# Side-chain replacements in a nanobody against holo-[acyl-carrier-protein] synthase

The target was holo-[acyl-carrier-protein] synthase from the FCB group of bacteria.

Target sequence: MVPAVRCGVDMITVGRMALAADRSGQRFLRRIFTDAELACAGVPSLLAVRFAAKEAFFKALGTGLAGGVRWHDFSLPSCDDSSCEPLITGRSLELLNGRRVLASVSSTSEVAIAVVFLEGSGVNQ

Starting nanobody, numbered sequentially along the chain: DVQLQESGGGLVQAGGSLRLSCAASGSVSSLKAMGWWRQAPGKEREFVARINKRGNILLADSVKGRFTISIDSAENTLALQMNRLKPEDTAVYYCFAVDRKAYWGQGTQVTVSS

In silico complex, binder last:
């Protein structure tokens, strides 16, 4: 069997994330970001890369935020930008079906971008 | 699981200094970062500082130049040195630690009088 690869990419401005953090309040941010992500990523650029990574993952998964897939299903709890080790839970983990998740993120002072690959044909396949 | 115990809070006059400590115990080898958040009366909690496993430090803009964060990895003890304290720094300070989850301390009160 030839392994399948899925890819998603997303980009967001740091300024847009900064505005959301300042204006939308903590209830809105807690809906998108896990407690671990908020604890470590208390500044707009770090939230922006995590938001972009979530969007990229849901694009690669092919579902968006439908069918029981939630924002918290994908988490980047790491406080080290050189290590991108996502934690996948919930319905997204089921849909992932044992595939590997490879993520890469980068940012400038103005823009954050994330790329996510889903690789493999799943466990026992 | 990780347990966090905070100490060092108290009352200090504006311009003074305090040093907060947070001891981590339990499954500490998997921790990726430790840090501090604070919550003033009637306000949302806010990020203060964190240090990650590689020693990288992030400070909130409101405390840059006044607060220093450090960790004694041999004792898994986090410290926050707070200098030139202002009445606006009055809050409950919460230690956190992160691996896959966030762990939080009980909080320690810091009160800065005019």
């Amino acid at each position: 069997m030839v392994p399948a690869v899925r890819c998603g990419v997303d980009m967001i401005t740091v300024g847009r994330m900064a505005l959301a953090a300042d204006r939308s309040g903590q209830r809105f941010l807690r809906r998108i970001f896990t407690d671990a992500e908020l604890a470590c990523a208390g500044v707009p650029s770090l939230l922006a890369v995590r938001f972009a990574a979530k969007e990229a993952f849901f694009k690669a998964l092919g579902t968006g935020l439908a069918g029981g897939v939630r924002w918290h299903d994908f988490s980047l709890p790491s406080c080290d930008d050189s290590s991108c080790e996502p934690l996948i839970t919930g319905r997204s983990l089921e849909l992932l079906n044992g595939r590997r998740v490879l993520a890469s993120v980068s940012s400038t002072s103005e823009v954050a971008i994330a790329v996510v690959f889903l690789e493999g044909s799943g466990v026992n396949q | 699981d990780v347990q966090l115990q905070e100490s060092g809070g108290g009352l200090v006059q504006a311009g003074g200094s305090l040093r907060l400590s947070c001891a981590a115990s339990g499954s500490v080898s998997s921790l990726k970062a430790m840090g501090w958040w604070r919550q003033a009366p009637g306000k949302e909690r806010e990020f203060v500082a964190r240090i990650n496993k590689r020693g990288n430090i992030l400070l909130a803009d409101s405390v840059k130049g006044r607060f220093t964060i450090s960790i004694d990895s041999a004792e898994n003890t986090l410290a926050l040195q707070m200098n030139r304290l202002k009445p606006e720094d009055t809050a409950v300070y919460y230690c956190f630690a992160v691996d896959r989850k966030a762990y939080w301390g009980q909080g320690t009160q810091v009160t800065v009088s005019s």

All structures and binding effects described here were inferred by computation, not observed in experiments.

## Phe96Leu/Asp99Ile

Computed binding fell sharply with Phe96Leu/Asp99Ile in CDR3. Phe96 had rested against target Ala39 and Cys40, while Asp99 only grazed target Pro77. The mutant could not be placed reliably. Leucine may have covered that helical patch less well than an aromatic ring, though either replacement could have been responsible.

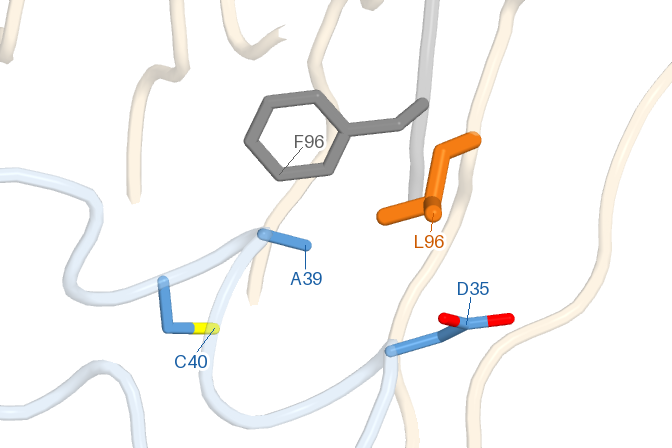
Phe96Leu near target Asp35, Ala39 and Cys40, with the old side chain gray, the new one orange and target residues blue. Here and below, any dashes link polar atoms that lie close in one sampled model; only those that persist from model to model count as bonds in the text.

## Arg54Lys/Asp99Tyr

Arg54Lys/Asp99Tyr was expected to hurt binding. In CDR2, lysine preserved arginine's salt bridge to target Asp80 and hydrogen bond to target Ser82. Tyr99 found no steady partner, and neighbouring Arg100 lost its packing against target Leu87. A new contact between framework Trp37 and target Leu38 apparently did not compensate.

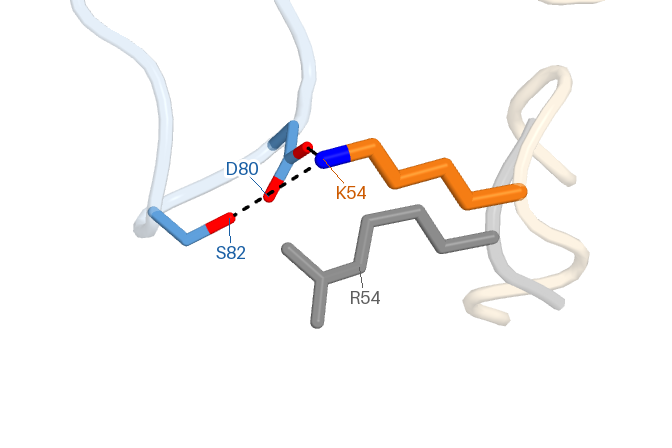
Arg54Lys beside target Asp80 and Ser82.

## Arg54Lys/Asp99Asn

Arg54Lys/Asp99Asn left computed binding about level, and the starting design was retained. Lys54 kept the salt bridge, although hydrogen bonds to target Ser82 and Cys40 disappeared. Asn99, close to aspartate in size, brushed target Ala36 and Pro77. Since this mutant and the previous one shared Lys54, bulky Tyr99 was the likely cause of the earlier decline.

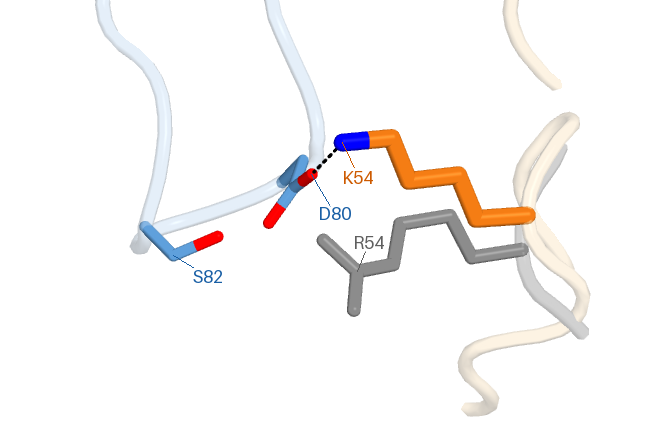
Arg54Lys with target Asp80 and Ser82.

## Arg50Asp/Phe96Tyr

With Arg50Asp/Phe96Tyr, computed binding dropped steeply, and no dependable complex emerged. Arg50 in CDR2 had hydrogen-bonded to the backbone of target Cys40 and Cys79. Aspartate lacks both arginine's reach and its hydrogen-bond donors. Tyr96 also added a hydroxyl that may have fitted poorly near target Ala39 and Cys40.

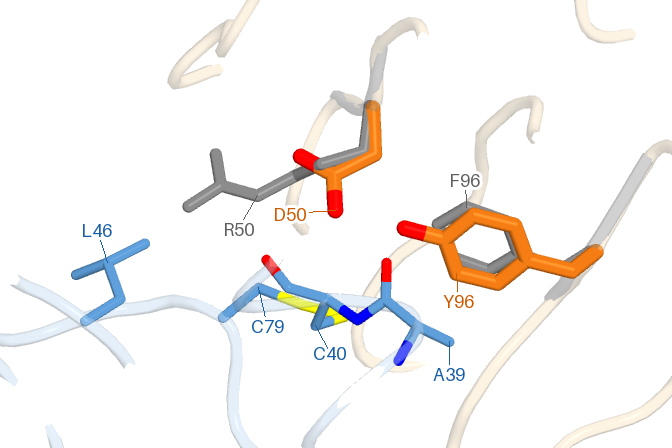
Arg50Asp/Phe96Tyr overlaid on the earlier pose, with target Ala39, Cys40, Leu46 and Cys79.

## Arg50Tyr/Arg100Gly

Arg50Tyr/Arg100Gly was expected to hurt badly. It removed two arginines, one bonded to the target backbone and one lying against target Leu87, and left the binding mode uncertain. Glycine offers no side chain for packing and may also have loosened CDR3.

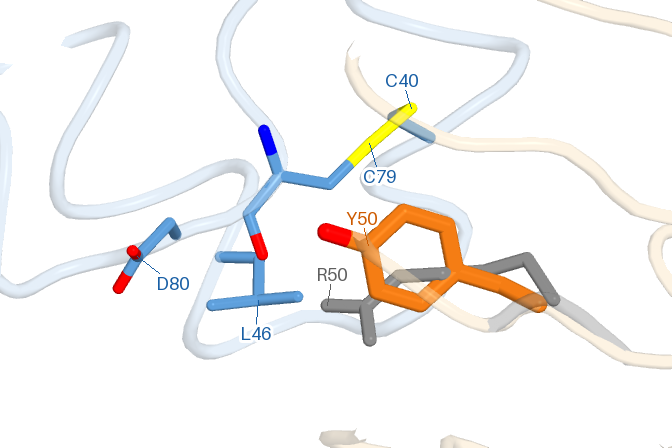
Arg50Tyr superimposed on the earlier pose, near target Cys40, Leu46, Cys79 and Asp80.

## Arg50Glu/Asn52Leu

A large fall in computed binding followed Arg50Glu/Asn52Leu. Both original CDR2 residues had hydrogen-bonded to the backbone of target Cys79. Neither new side chain normally donates a hydrogen bond, which may explain why the model found no convincing arrangement.

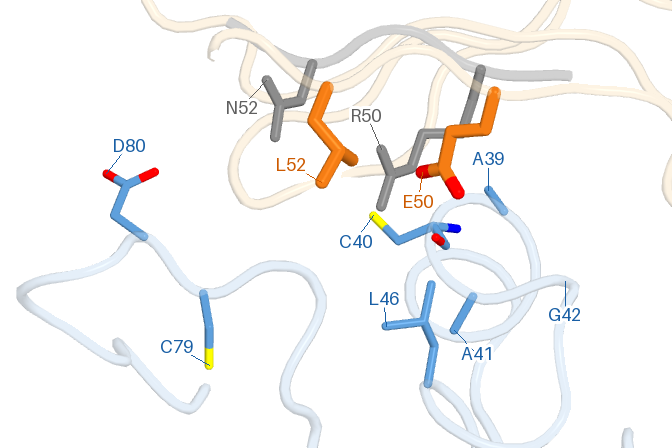
Arg50Glu/Asn52Leu among target residues including Cys40, Cys79 and Asp80.

## Lys32Leu/Asp99Glu

Computed binding went up with Lys32Leu/Asp99Glu, which became the best design so far. In CDR1, Lys32 had touched target Ser78 and formed a salt bridge with target Glu85. Leucine instead settled against target Pro77, whose ring suits a nonpolar partner. Glu99 only skimmed target Ala36, Pro77 and Leu87.

Elsewhere, Arg50 shifted its packing from target Cys79 to Cys40, Leu58 met target Leu46, and Arg54 lost its hydrogen bond to target Ser82. Framework Arg45 no longer sat close to the like-charged target Arg30. Better nonpolar packing and less repulsion were plausible benefits, but neither replacement could be credited alone.

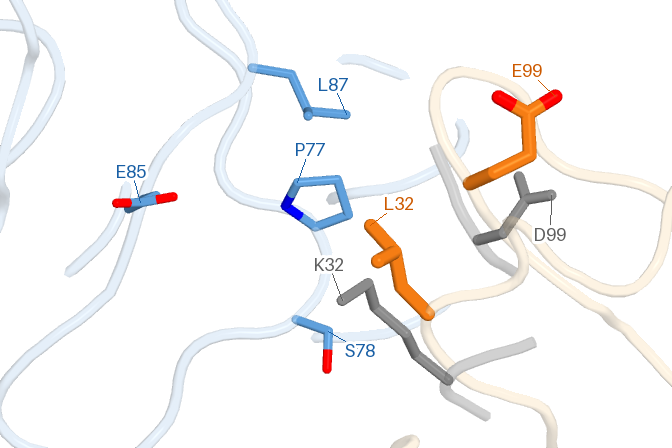
Lys32Leu/Asp99Glu with target Pro77, Ser78, Glu85 and Leu87.

## Val98His/Glu99Asp

Made on this new background, Val98His/Glu99Asp sent computed binding far down. Val98 had nestled against target Ala36 and Cys40, and the mutant had no reliable placement. Position 99 merely returned to its starting residue, so suspicion fell mainly on histidine, which is larger and more polar than valine.

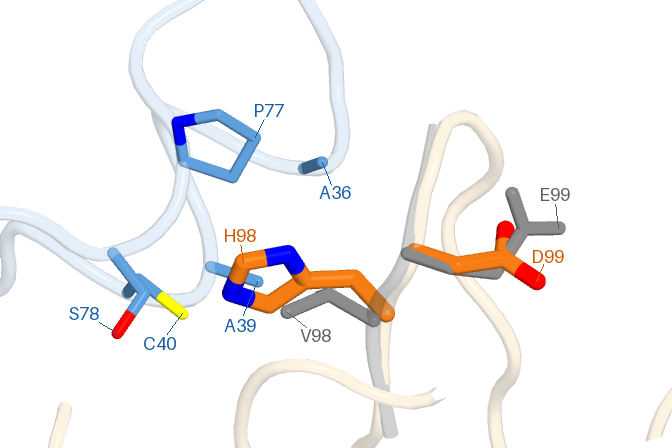
Val98His/Glu99Asp overlaid on the earlier pose, near target Ala36, Cys40 and Pro77.

## Asn56Ser/Leu58Asn

Asn56Ser/Leu58Asn in CDR2 was expected to make little difference and was not kept. Position 56 had no consistent target contact before or after. Asn58 only grazed target Leu46, where leucine had packed, suggesting that this nonpolar contact contributed little.

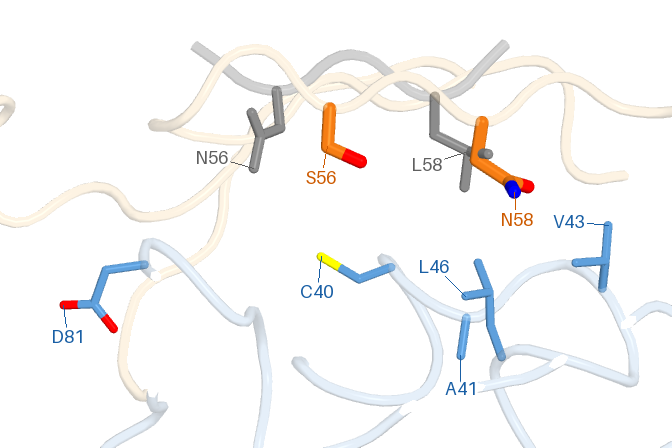
Asn56Ser/Leu58Asn near target Val43, Leu46 and Asp81.

## Asn56Arg/Glu99Gly

Computed binding held roughly steady with Asn56Arg/Glu99Gly, so the best design so far stood. The longer Arg56 reached target Asp80, while Gly99 retained glutamate's faint contacts. Either both replacements mattered little, or a gain from one offset a loss from the other.

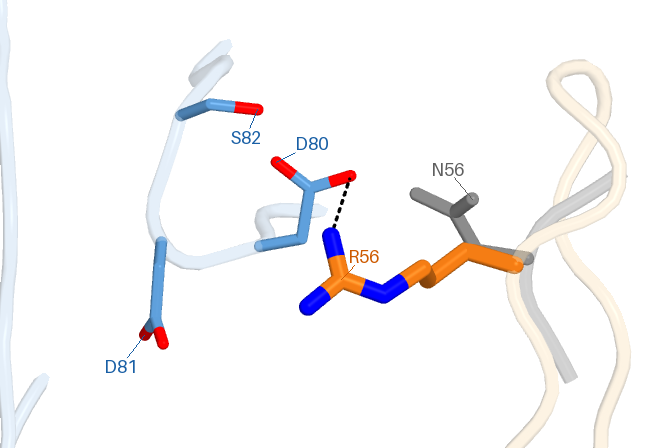
Asn56Arg beside target Asp80, Asp81 and Ser82.

## Leu32Asn/Glu99Lys

Leu32Asn/Glu99Lys lowered computed binding. Polar Asn32 gave up leucine's packing against target Pro77, and Lys99 lost the light contacts of glutamate. Leu58 also came away from target Leu46, although Arg54 gained packing against target Asp80. This fitted a nonpolar preference at position 32, but the charge reversal at 99 may have contributed.

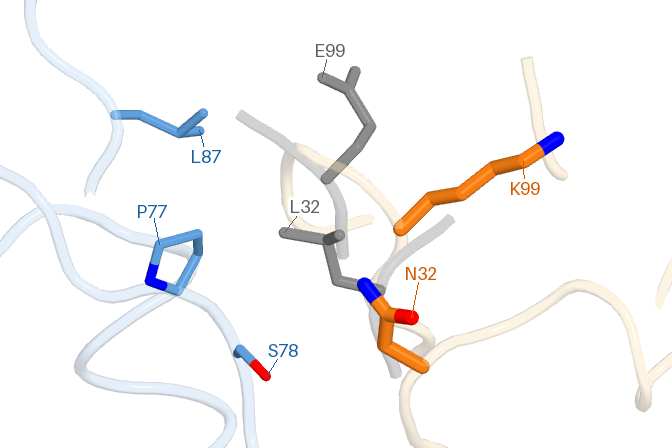
Leu32Asn/Glu99Lys with target Pro77, Ser78 and Leu87.

## Arg50Phe/Asn52Ile

The Arg50Phe/Asn52Ile pair was expected to hurt severely. In the best design so far, Arg50 hydrogen-bonded to the backbone of target Cys40, and Asn52 to target Ser78. Two hydrophobic side chains could not supply such bonds, a likely reason why no trustworthy complex was predicted.

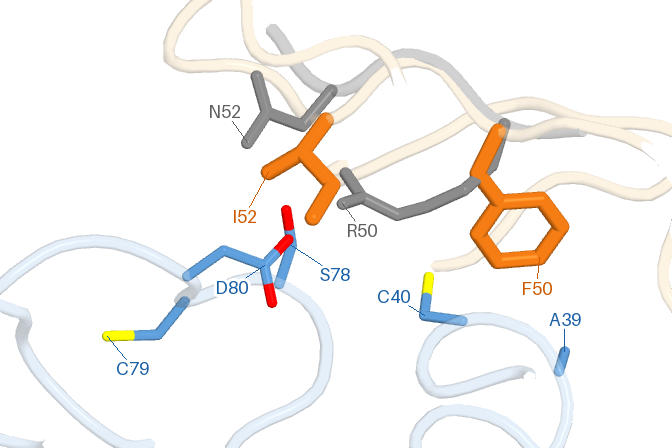
Arg50Phe/Asn52Ile placed on the earlier pose, near target Cys40, Ser78 and Cys79.

## Arg100Ser/Ala102Arg

Computed binding plunged with Arg100Ser/Ala102Arg in CDR3. Arg100 had leaned on target Leu87, and Ala102 on target Asp35. Arginine beside an aspartate might look attractive, but it may have been too large here, while serine was perhaps too short to reach target Leu87. The mutant's geometry was too uncertain to tell.

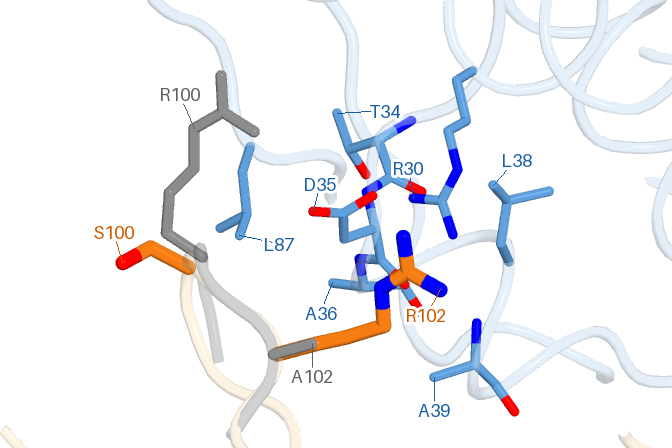
Arg100Ser/Ala102Arg overlaid on the earlier pose, near target Asp35, Ala36 and Leu87.

## Arg50Lys/Val98Ile

Arg50Lys/Val98Ile brought computed binding down. Lys50 kept the packing and backbone hydrogen bond at target Cys40 but lay near the positive charge of the target's own Arg50. Ile98 added target Pro77 to valine's contacts, while Phe96 lost its packing against target Cys40. Even these conservative replacements may have disturbed a close fit.

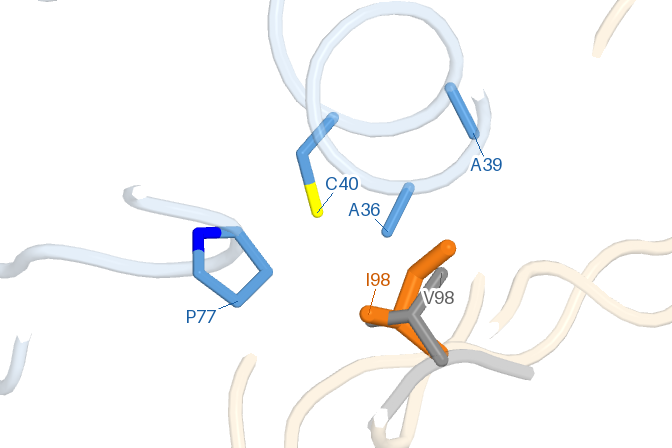
Val98Ile with target Ala36, Ala39, Cys40 and Pro77.

## Arg100Ile/Ala102Ser

Arg100Ile/Ala102Ser was expected to hurt greatly, and it yielded no credible binding mode. Branched isoleucine may not have reproduced the way arginine's long, flexible chain lay against target Leu87. Serine added a hydroxyl where alanine's methyl group had met target Asp35. Their effects could not be separated.

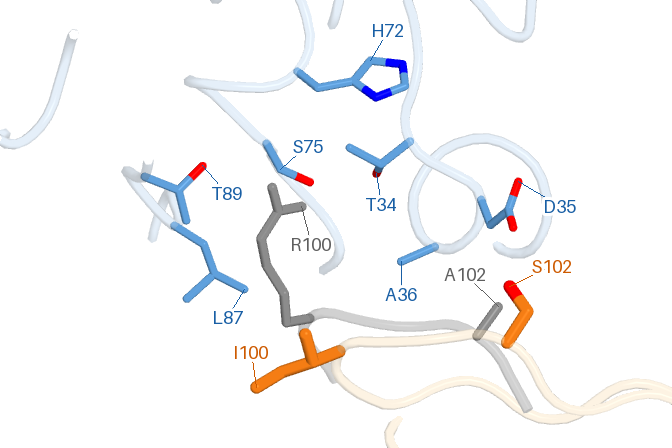
Arg100Ile/Ala102Ser near target Asp35, Leu87 and Thr89.

## Leu32Ile/Arg50Thr

For Leu32Ile/Arg50Thr, computed binding was much lower, with no well-defined complex. Threonine was probably too short to replace arginine's bond to the backbone of target Cys40. Isoleucine kept position 32 nonpolar, although its different branching may have altered the fit against target Pro77.

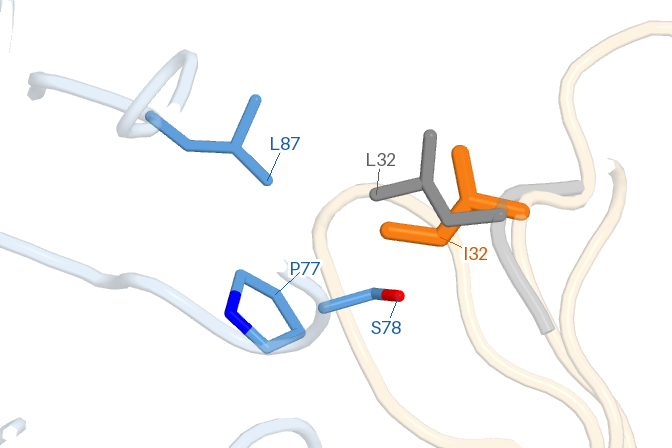
Leu32Ile beside target Pro77, Ser78 and Leu87.

## Arg54Leu/Phe96Lys

Arg54Leu/Phe96Lys cut computed binding heavily and left the nanobody's placement unresolved. By this stage Arg54 only brushed target Ser83, whereas Phe96 still covered target Ala39 and Cys40. Putting a charge on that largely nonpolar patch seemed the likelier problem.

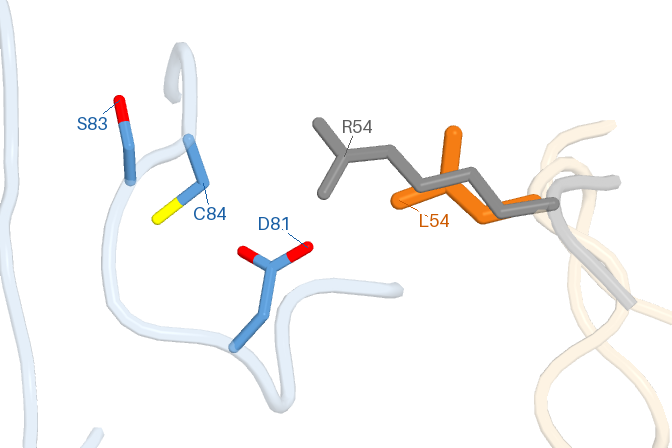
Arg54Leu superimposed on the earlier pose, with target Asp81, Ser83 and Cys84.

## Asn56Lys/Lys101Arg

Asn56Lys/Lys101Arg was expected to help and was carried forward as the best design so far. Where asparagine had lacked a steady partner, Lys56 packed against target Asp80, bringing opposite charges together. Arg101 in CDR3 grazed target Ala36 as lysine had, and binder Arg50 came near the like-charged target Arg50.

The new contact offered a plausible explanation. However, Arg56 had made it too, alongside Glu99Gly, without a net gain, so a contribution from Arg101 remained possible.

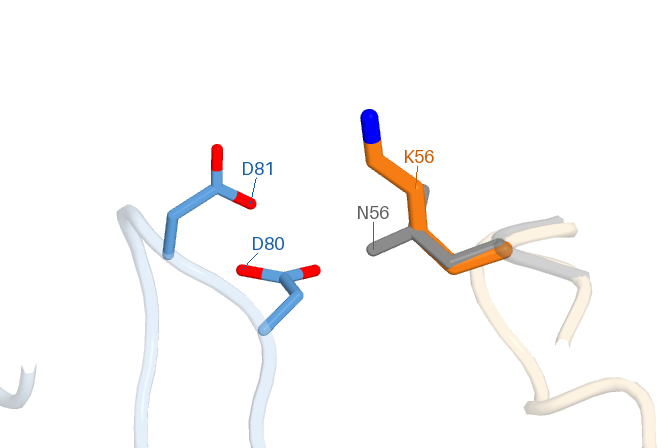
Asn56Lys beside target Asp80 and Asp81.

## Asn52Glu/Leu58Tyr

Computed binding went down sharply with Asn52Glu/Leu58Tyr. Asn52 had by then only skimmed target Ser78 and Asp80, whereas Glu52 hydrogen-bonded to that serine. Tyr58 maintained packing against target Leu46. Framework Phe47 gained contact with target Val43 and Arg54 bonded to target Ser83, but Phe96 lost its packing against target Cys40.

The contacts did not readily explain so large a fall. The loss at Phe96, or a new negative charge near target Asp80, may have outweighed the additions.

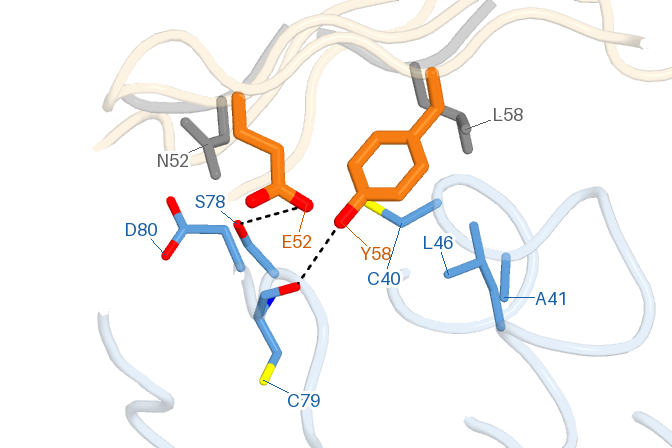
Asn52Glu/Leu58Tyr near target Cys40, Leu46, Ser78 and Asp80.

## The final design

The best design overall carried Lys32Leu/Asn56Lys/Asp99Glu/Lys101Arg. Its computed binding was far above that of the starting nanobody, and its interface was predicted with confidence.

Final sequence: DVQLQESGGGLVQAGGSLRLSCAASGSVSSLLAMGWWRQAPGKEREFVARINKRGKILLADSVKGRFTISIDSAENTLALQMNRLKPEDTAVYYCFAVERRAYWGQGTQVTVSS

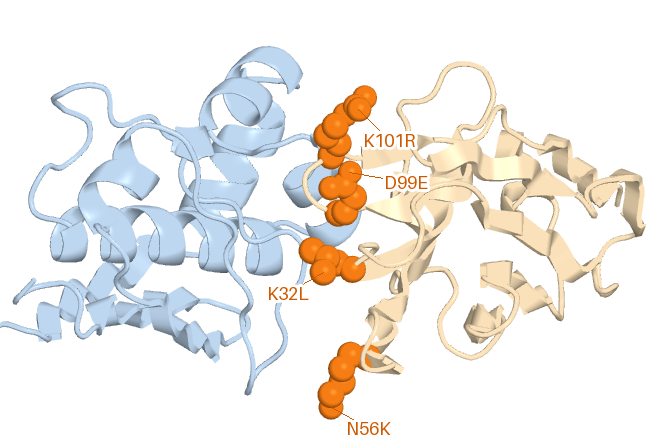
The final complex, with the target pale blue, the binder pale orange and side chains that differ from the start as orange spheres.

## What this target wants from a binder

The predictions favored close, largely nonpolar packing along the target helix around Asp35 to Cys40. On the binder, this meant aromatic Phe96, compact Val98 and small Ala102, supported by framework Trp37 and Trp104 at target Ala39 and Phe47 at target Gly42. They also favored arginine at binder position 50, a long hydrogen-bond donor reaching the backbone of target Cys40. Every mutant lacking it fared worse, though each carried a second replacement.

Around this core, the preferred design placed nonpolar Leu32 against target Pro77, long Arg100 against target Leu87, and positive Arg54 and Lys56 beside target Asp80. Binder positions 56, 58 and 99 tolerated some variety, while Asn52 was best left alone.

With the caution that all replacements came in pairs, the predictions argued against bulk at binder positions 98 and 102, tyrosine at 99, shorter side chains at 50 and 100, acidic residues at 50 or 52, and giving up Phe96. They favored preserving the central fit over adding contacts at its expense.